# Phage Tail Assembly Protein and a Nanobody: Questions at the Interface

The target is a phage tail assembly protein from Neisseriaceae (the sequence may be one domain of it): MAQNEAQKLQENLGVNKVIELFCPVVLADGTRLESVTMRRAKVGDLRAVSHFEGEAAQEIAMLARLCRLVPEDLEDLDLCDYRQLQEFFRTCTEPPVAAGR

The starting nanobody (VHH), numbered sequentially along the chain shown: QVQLQESGGGLVQAGGSLRLSCAASEHSDSTSTVGWFRQAPGKEREFVAAIGVSLGTTYYADSVKGRFTISRDNAKRTQYLQMSSLKPEDTAVYYCAAAELPLDDFGVEDFDYWGQGTQVTVSS

Structure prediction before any mutation:
Amino acid sequence: MAQNEAQKLQENLGVNKVIELFCPVVLADGTRLESVTMRRAKVGDLRAVSHFEGEAAQEIAMLARLCRLVPEDLEDLDLCDYRQLQEFFRTCTEPPVAAGR
Amino acid sequence: QVQLQESGGGLVQAGGSLRLSCAASEHSDSTSTVGWFRQAPGKEREFVAAIGVSLGTTYYADSVKGRFTISRDNAKRTQYLQMSSLKPEDTAVYYCAAAELPLDDFGVEDFDYWGQGTQVTVSS
């Protein structure tokens, strides 16, 4: 959390988005995840997940990559929070919006 | 919630082609998987094709592979089923369907929203 000063700066520049989870989860290492920071997707990310079989597996892997998590971490998310990640990813084909909203 | 409207059905001769369209309401942004099913008289509704909204992965029933193509225009929230090399056994009511979850298996119970159906009749 204190090491996220660079991430807050990137959010203010419109590069990343911090997403607060409605339903925090506990990761496999015992860490409590209350928010995720997502970066915008790049073409390399599409190539990196293309080997997974099926839309669901590829999407989960994509969203995990953008949050710097592993796919298993996302499988424990409440669907309302998963939808928040989907919404951000789907905006990545549009120019970034200014940070702060 | 999500409202689906099919169009493009009709009567066509065997060997012909037909393009079905399905438009979804602007409130469909919660949708992760869209697809087409069909139901012939006296038969169960069966899967035809699906496409993922986020990545565009396509799936087809074995009976239509190589003849049907599903596509989607995410900006218009519209999916299309291009049907070619039609056979009399393709005669059915075709249903547009949508699911909130990203799916890899396509049972009727996995889809949350359904259109009213459009008749496709393939004559010899």

Nothing here has been made in a laboratory or tested for binding; the structures and the outcomes are all computed predictions.

## The CDR2 tip: positions 54 and 55

What does S54A do in CDR2, measured against the starting nanobody as the reference?

Prediction: the S54A mutant ranks worse, and the reference stays. In the reference, the side chain of the binder's S54 hydrogen-bonds to the target's E59 and R90 and rests against E59 and F89, while its backbone hydrogen-bonds to E55. The mutant has no reliably modelled pose, so its contacts cannot be read. Probably alanine gives up the hydroxyl without adding enough surface to compensate.

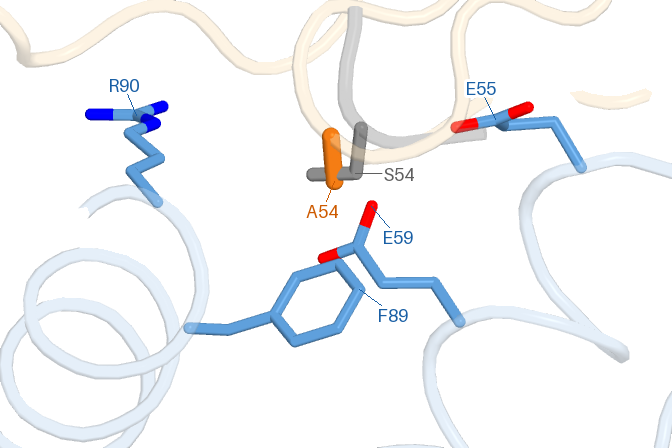
Close-up of S54A, with the old side chain gray, the new one orange and the target's E55, E59, F89 and R90 blue. The close-ups each come from a single predicted structure, whose polar contacts are dashed; the text follows the consensus of the predictions, so the two can differ.

What does L55Y do at the neighboring CDR2 position?

Prediction: the effect is negative, and the reference is kept. The binder's L55 lies against the target's E55, Q58, E59 and F89, and its backbone hydrogen-bonds to E55. With tyrosine, the model does not settle on a trustworthy placement. One plausible reason is that tyrosine brings a polar hydroxyl to a spot where leucine offers only hydrocarbon.

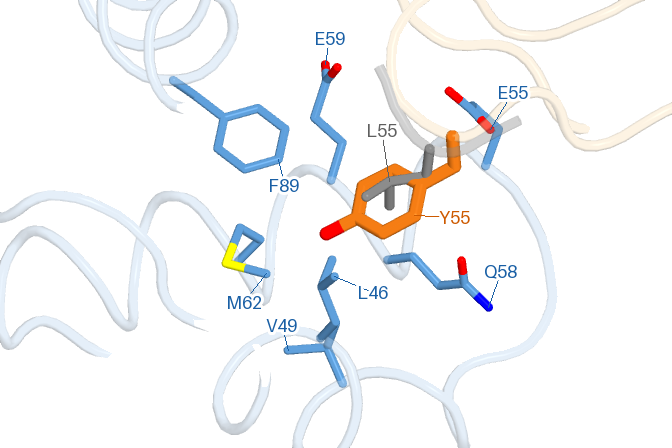
Close-up of L55Y with the target's L46, V49, E55, Q58, E59, M62 and F89.

And S54V, which puts a branched, apolar side chain at position 54?

Prediction: this mutant is inferior by the score, so the reference does not change. The substitution removes the hydroxyl that bonds to the target's E59 and R90, and again no dependable pose emerges. Valine is greasier than alanine but still small, and it may not cover enough of the target to repay the lost polar contacts.

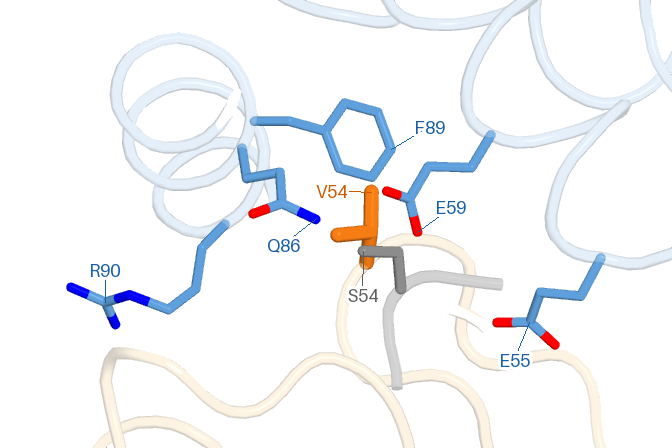
Close-up of S54V with the target's E55, E59, Q86, F89 and R90.

## The CDR1 edge and the CDR2 turn: positions 30, 52, 55 and 56

What does S30T do in CDR1?

Prediction: it ranks about level with the reference, which is retained. The binder's S30 rests against the target's R83, and T30 does the same. Threonine keeps the hydroxyl and adds only a methyl group, which probably explains why so little changes.

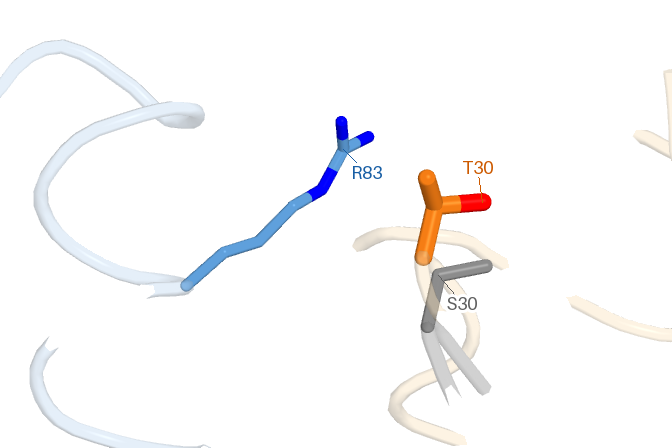
Close-up of S30T with the target's R83.

What does G56K do in CDR2?

Prediction: affinity is expected to stay roughly the same, and the reference stands. The backbone of the binder's G56 hydrogen-bonds to the target's E55; in the mutant that bond is gone and K56 has only slight contact with E55. Lysine's positive charge near a negative glutamate may offset the loss.

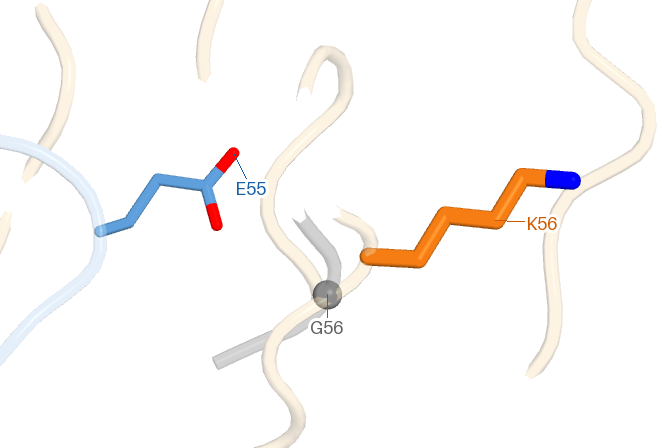
Close-up of G56K with the target's E55.

What does the double mutant G52S/L55F do, with both substitutions in CDR2?

Prediction: together they are expected to reduce affinity, and the reference is unchanged. The binder's G52 has only marginal contact with the target's E55, whereas L55 covers E55, Q58, E59 and F89. The mutant's pose is too uncertain to show what replaces these contacts. The pair alone cannot say which substitution is responsible.

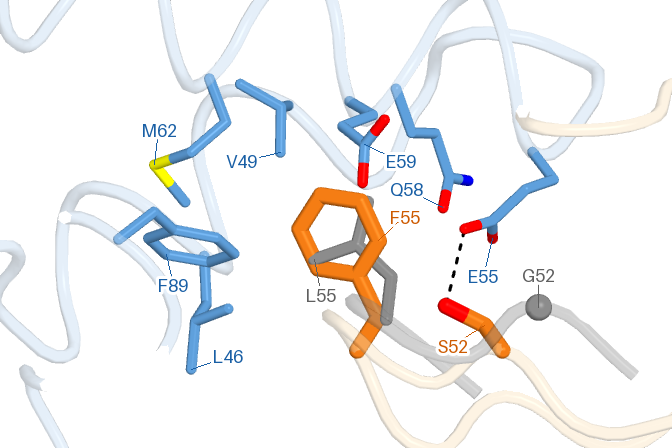
Close-up of L55F and G52S with the target's L46, V49, E55, Q58, E59, M62 and F89.

What does L55F do by itself?

Prediction: L55F ranks better and becomes the new reference. F55 keeps leucine's contacts with the target's E55, Q58, E59 and F89, as well as the backbone hydrogen bond to E55, and it also reaches V49 and M62. The backbone of the binder's V53 gains a bond to E55, though S54 loses its contact with F89 and D104 its bond to the backbone of A56. The flat, apolar ring likely suits this mostly greasy surface. The result also casts suspicion on G52S in the preceding double mutant.

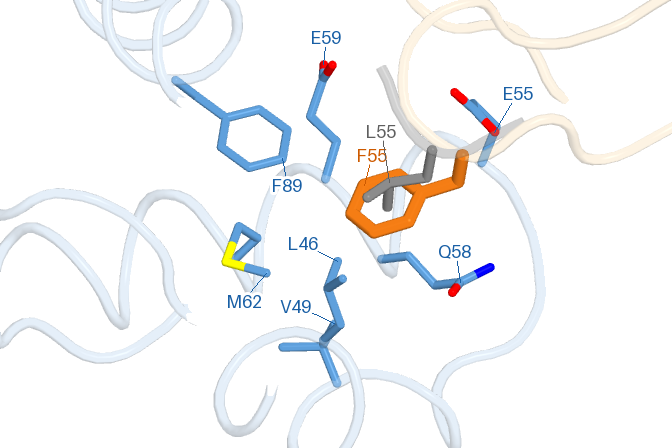
Close-up of L55F with the target's L46, V49, E55, Q58, E59, M62 and F89.

## CDR2 meets CDR3: positions 52, 54, 55, 101, 103 and 104

With F55 now in the reference, what does G52E/D104N do, changing CDR2 and CDR3 together?

Prediction: the mutant ranks far worse and is not carried forward. In the reference, the binder's G52 only grazes the target's E55, and D104 has faint contact with G54, E55 and A56. The mutant has no credible modelled pose. E52 would bring a negative charge close to the target's own E55, so repulsion is a reasonable suspicion, but the two effects are not separated.

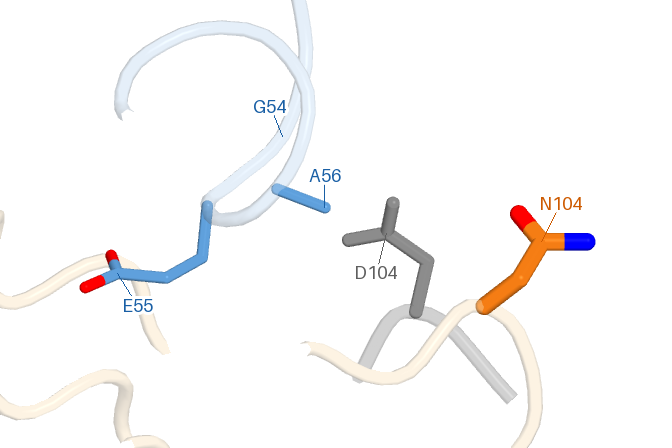
Close-up of D104N, the variant laid onto the earlier design's pose, with the target's G54, E55 and A56.

What does T31S/F55N/D104N do across all three loops?

Prediction: the effect is strongly negative, and the reference holds. The binder's T31 gives a backbone hydrogen bond to the target's R90, F55 covers the patch around V49, M62 and F89, and D104 adds little. No firm pose is predicted for the mutant. Asparagine is small and polar where F55 was broad and apolar, a likely handicap, though the trial cannot apportion the blame.

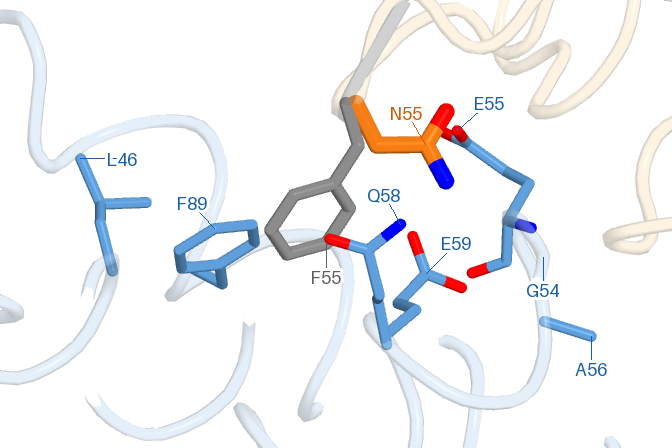
Close-up of F55N, the variant laid onto the earlier design's pose, with the target's L46, G54, E55, A56, Q58, E59 and F89.

What does L101I do in CDR3?

Prediction: there is no meaningful change, and the reference remains. Both the binder's L101 and its replacement, I101, rest against the target's L79. The two side chains are equally greasy and the same size, which fits the even result.

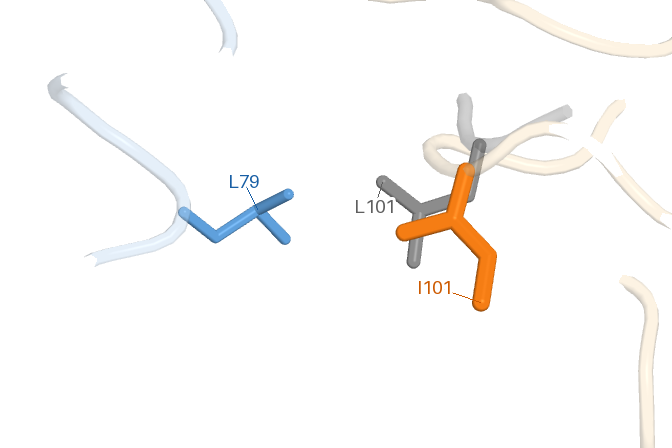
Close-up of L101I with the target's L79.

What does S54F/D104F do, placing a phenylalanine in CDR2 and another in CDR3?

Prediction: the double mutant is superior by the score and becomes the reference. F54 gives up serine's side-chain bonds to the target's E59 and R90 but lies against E59, F89 and R90, with the backbone bond to E55 intact. F104 replaces D104's faint contacts with packing on A56 and I60. Nearby, the binder's S32 trades bonds to Q86 and R90 for one to E59; G56 gains a backbone bond to E55 and Y59 packs against E55, while V53 loses its backbone bond there. The added aromatic surface probably outweighs the lost polar contacts, but the two substitutions cannot be credited separately.

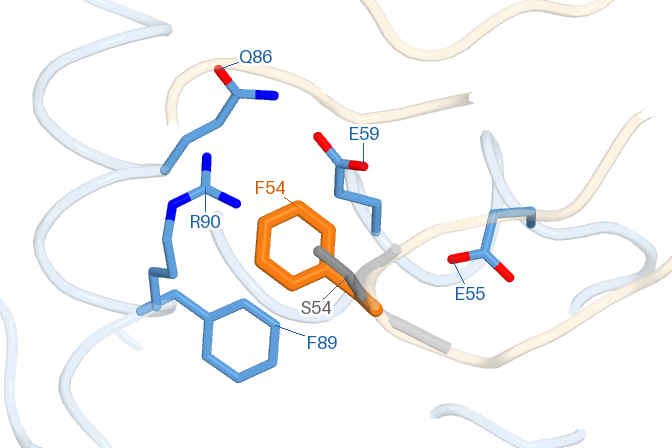
Close-up of S54F with the target's E55, E59, Q86, F89 and R90.

What does L103I do in CDR3?

Prediction: this mutant is expected to enhance affinity, and I103 joins the reference. Position 103 itself offers little explanation: leucine and isoleucine alike have only faint contact with the target's A56. Elsewhere, the backbone of the binder's V53 regains its bond to E55, and F54 now also touches Q86. Why so mild a swap should produce these shifts is unclear from the contacts.

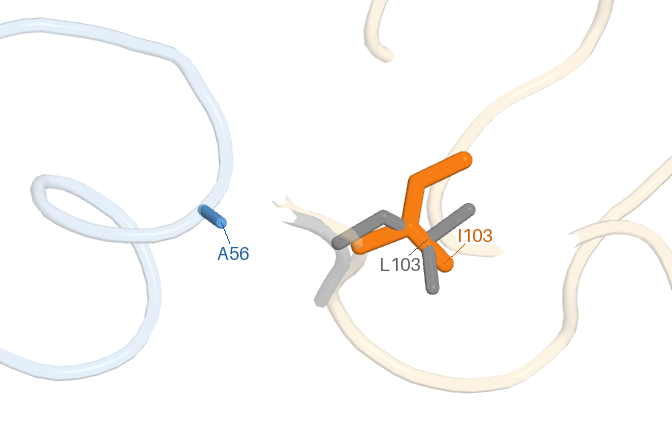
Close-up of L103I with the target's A56.

## CDR1 and the CDR2 tip: positions 29, 53 and 55

What does D29F do in CDR1?

Prediction: the mutant ranks far worse and is set aside. The backbone of the binder's D29 hydrogen-bonds to the target's R90, while F29 finds no lasting contact with the target. F54 also loses its contact with Q86. A large apolar ring left without a partner is a plausible liability.

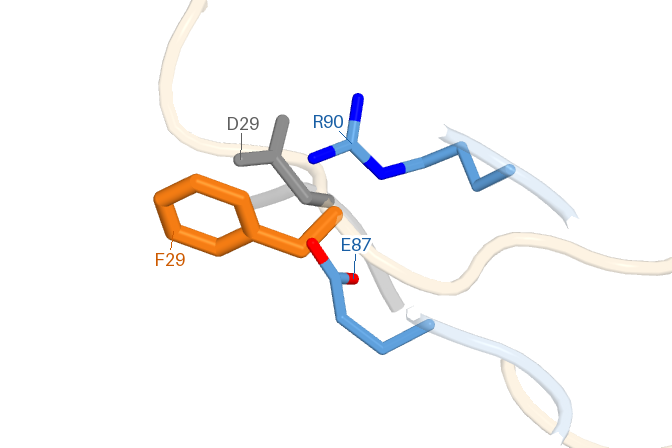
Close-up of D29F with the target's E87 and R90.

What does F55T do in CDR2?

Prediction: a large loss of affinity is expected, and the reference is kept. F55 lies across the target's V49, E55, Q58, E59, M62 and F89. The mutant's pose is not trustworthy enough to describe. Threonine is much smaller and partly polar, so it probably cannot cover the same apolar patch.

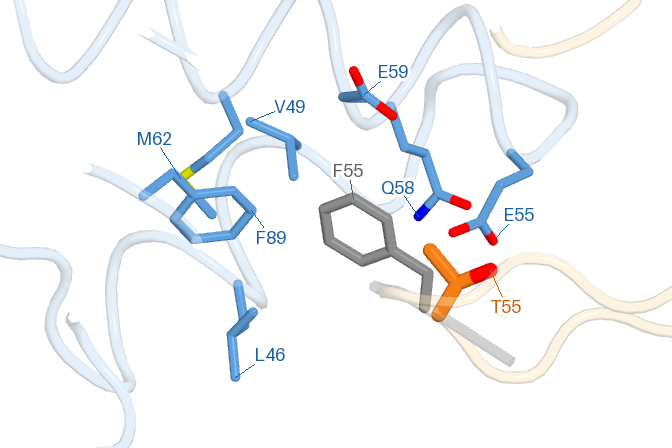
Close-up of F55T, the variant laid onto the earlier design's pose, with the target's L46, V49, E55, Q58, E59, M62 and F89.

What does V53W do, also in CDR2?

Prediction: it is far inferior by the score, and the reference does not move. W53 keeps the backbone bond to the target's E55 and adds contact with R90, and the binder's S30 gains a backbone bond to R90. But F54 loses its packing on E59, Q86 and R90. Tryptophan's bulk may be crowding F54 out of its place.

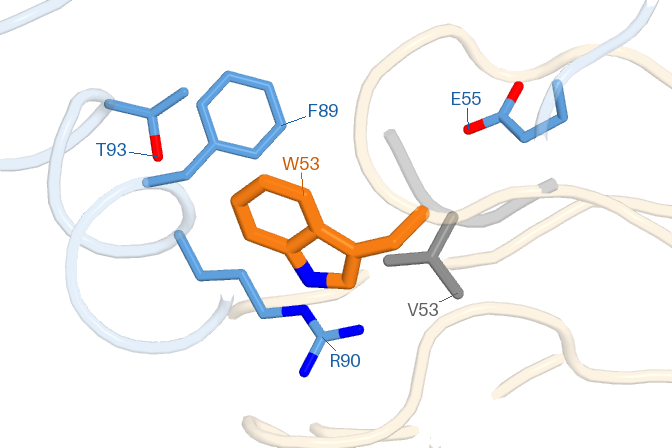
Close-up of V53W with the target's E55, F89, R90 and T93.

## All three loops: positions 29, 54, 55, 59, 100, 102 and 104

What does F54M/Y59K/P102L do, with two substitutions in CDR2 and one in CDR3?

Prediction: the triple mutant ranks far worse, leaving the reference as it was. M54 keeps contact with the target's E59 and F89 but not with Q86 or R90. Y59's side-chain bond to the backbone of E55 disappears, and K59 finds no stable partner. L102 keeps proline's contacts with A56, I60 and Y82 but not with E59. Around them, the binder's S32 loses its bond to E59, V53 its backbone bond to E55, and F55 its contact with V49; T57 gains contact with G54. Losing aromatic surface at two positions may matter, but no single substitution can be blamed.

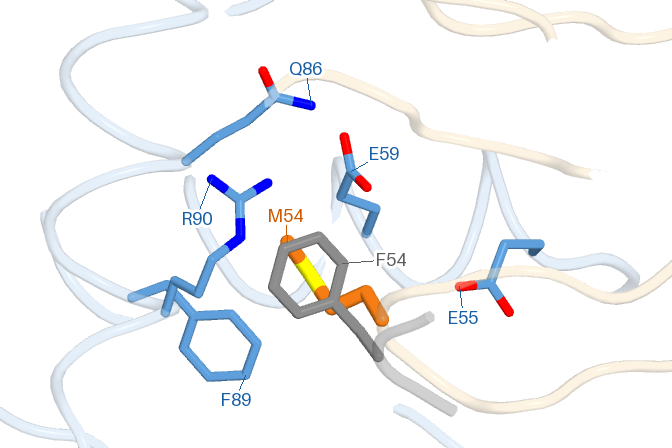
Close-up of F54M with the target's E55, E59, Q86, F89 and R90.

What does D29Q/E100P/F104W do, changing CDR1 once and CDR3 twice?

Prediction: the effect is positive, and this triple mutant becomes the reference. Q29 loses the backbone bond to the target's R90 and only brushes R83 and E87. P100 loses glutamate's salt bridge with R83 but keeps the backbone bond to Q86. W104 packs on A56 and I60, as F104 did. The binder's S30 gains a backbone bond to R83, a side-chain bond to E87 and contact with Q86, while T31 loses its backbone bond to R90. S30's new contacts may compensate for the lost ones, but the three substitutions are not separated.

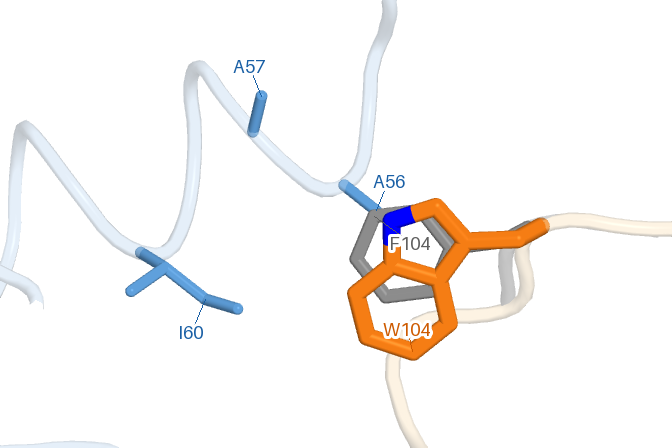
Close-up of F104W with the target's A56, A57 and I60.

What does F55W do in CDR2?

Prediction: the mutant ranks far worse and is not adopted. W55 keeps nearly all of F55's contacts, including the backbone bond to the target's E55, but loses L46. The binder's T57 no longer packs against E55, although Q29 gains a bond to R83. Tryptophan may simply be too large here, yet the listed contacts do not account for so big a drop.

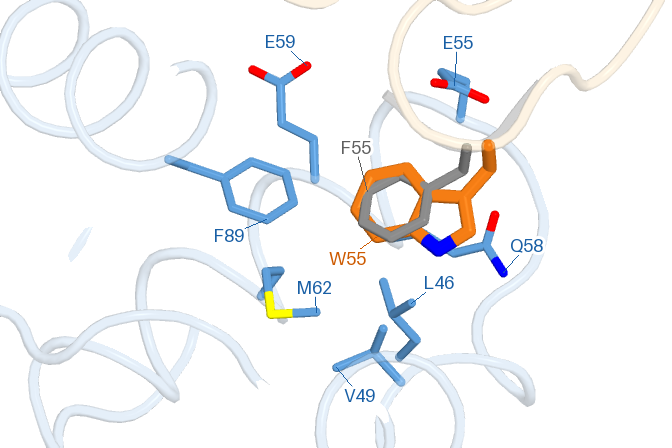
Close-up of F55W with the target's L46, V49, E55, Q58, E59, M62 and F89.

## The complete interface

The overall best is therefore the D29Q/E100P/F104W mutant, which differs from the start by D29Q/S54F/L55F/E100P/L103I/D104W and is predicted to rank far better than it: QVQLQESGGGLVQAGGSLRLSCAASEHSQSTSTVGWFRQAPGKEREFVAAIGVFFGTTYYADSVKGRFTISRDNAKRTQYLQMSSLKPEDTAVYYCAAAPLPIWDFGVEDFDYWGQGTQVTVSS

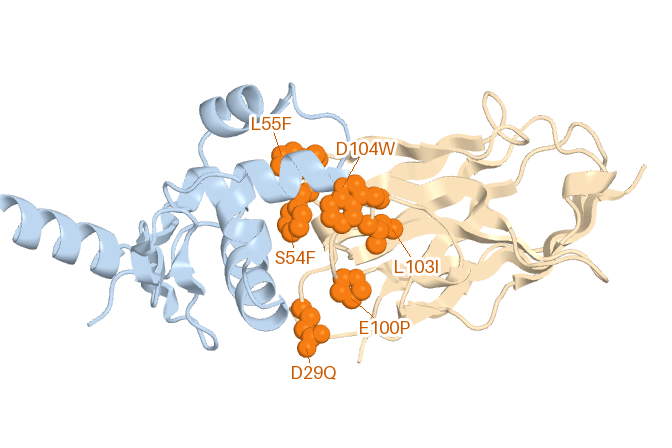
The whole final complex, target pale blue and binder pale orange, with the side chains that differ from the start as orange spheres.

What does this target want from a binder? The predictions favor a CDR2 tip built around F55, lying on the target's L46, V49, M62 and F89 among E55, Q58 and E59. Leucine serves less well there, tyrosine did worse than leucine, and threonine and tryptophan fell far behind phenylalanine. Asparagine failed too, though only in company. The lesson is an apolar ring of the right size, not simply the largest one.

Next to it, F54 spreads over E59, Q86, F89 and R90. Small replacements for the original serine ranked worse, while phenylalanine succeeded alongside D104F, so its own share is unproven. V53 is best left modest in size, since tryptophan there was strongly disfavored. G52 is best left alone: serine appears harmful, and glutamate failed in a pair.

In CDR3, an aromatic at position 104 suits the target's A56 and I60, though phenylalanine and tryptophan were only tried with other changes. L101 adds greasy contact with L79, Y82 and R83, and isoleucine did equally well when tried. I103 helps for reasons the contacts leave open.

At the CDR1 edge, phenylalanine at position 29 is to be avoided; glutamine is acceptable within the final combination. Positions 30 and 56 tolerated the single substitutions tried. Finally, the predictions favor preserving the many hydrogen bonds from CDR2 to the target's E55, including the one from the side chain of Y59 to its backbone.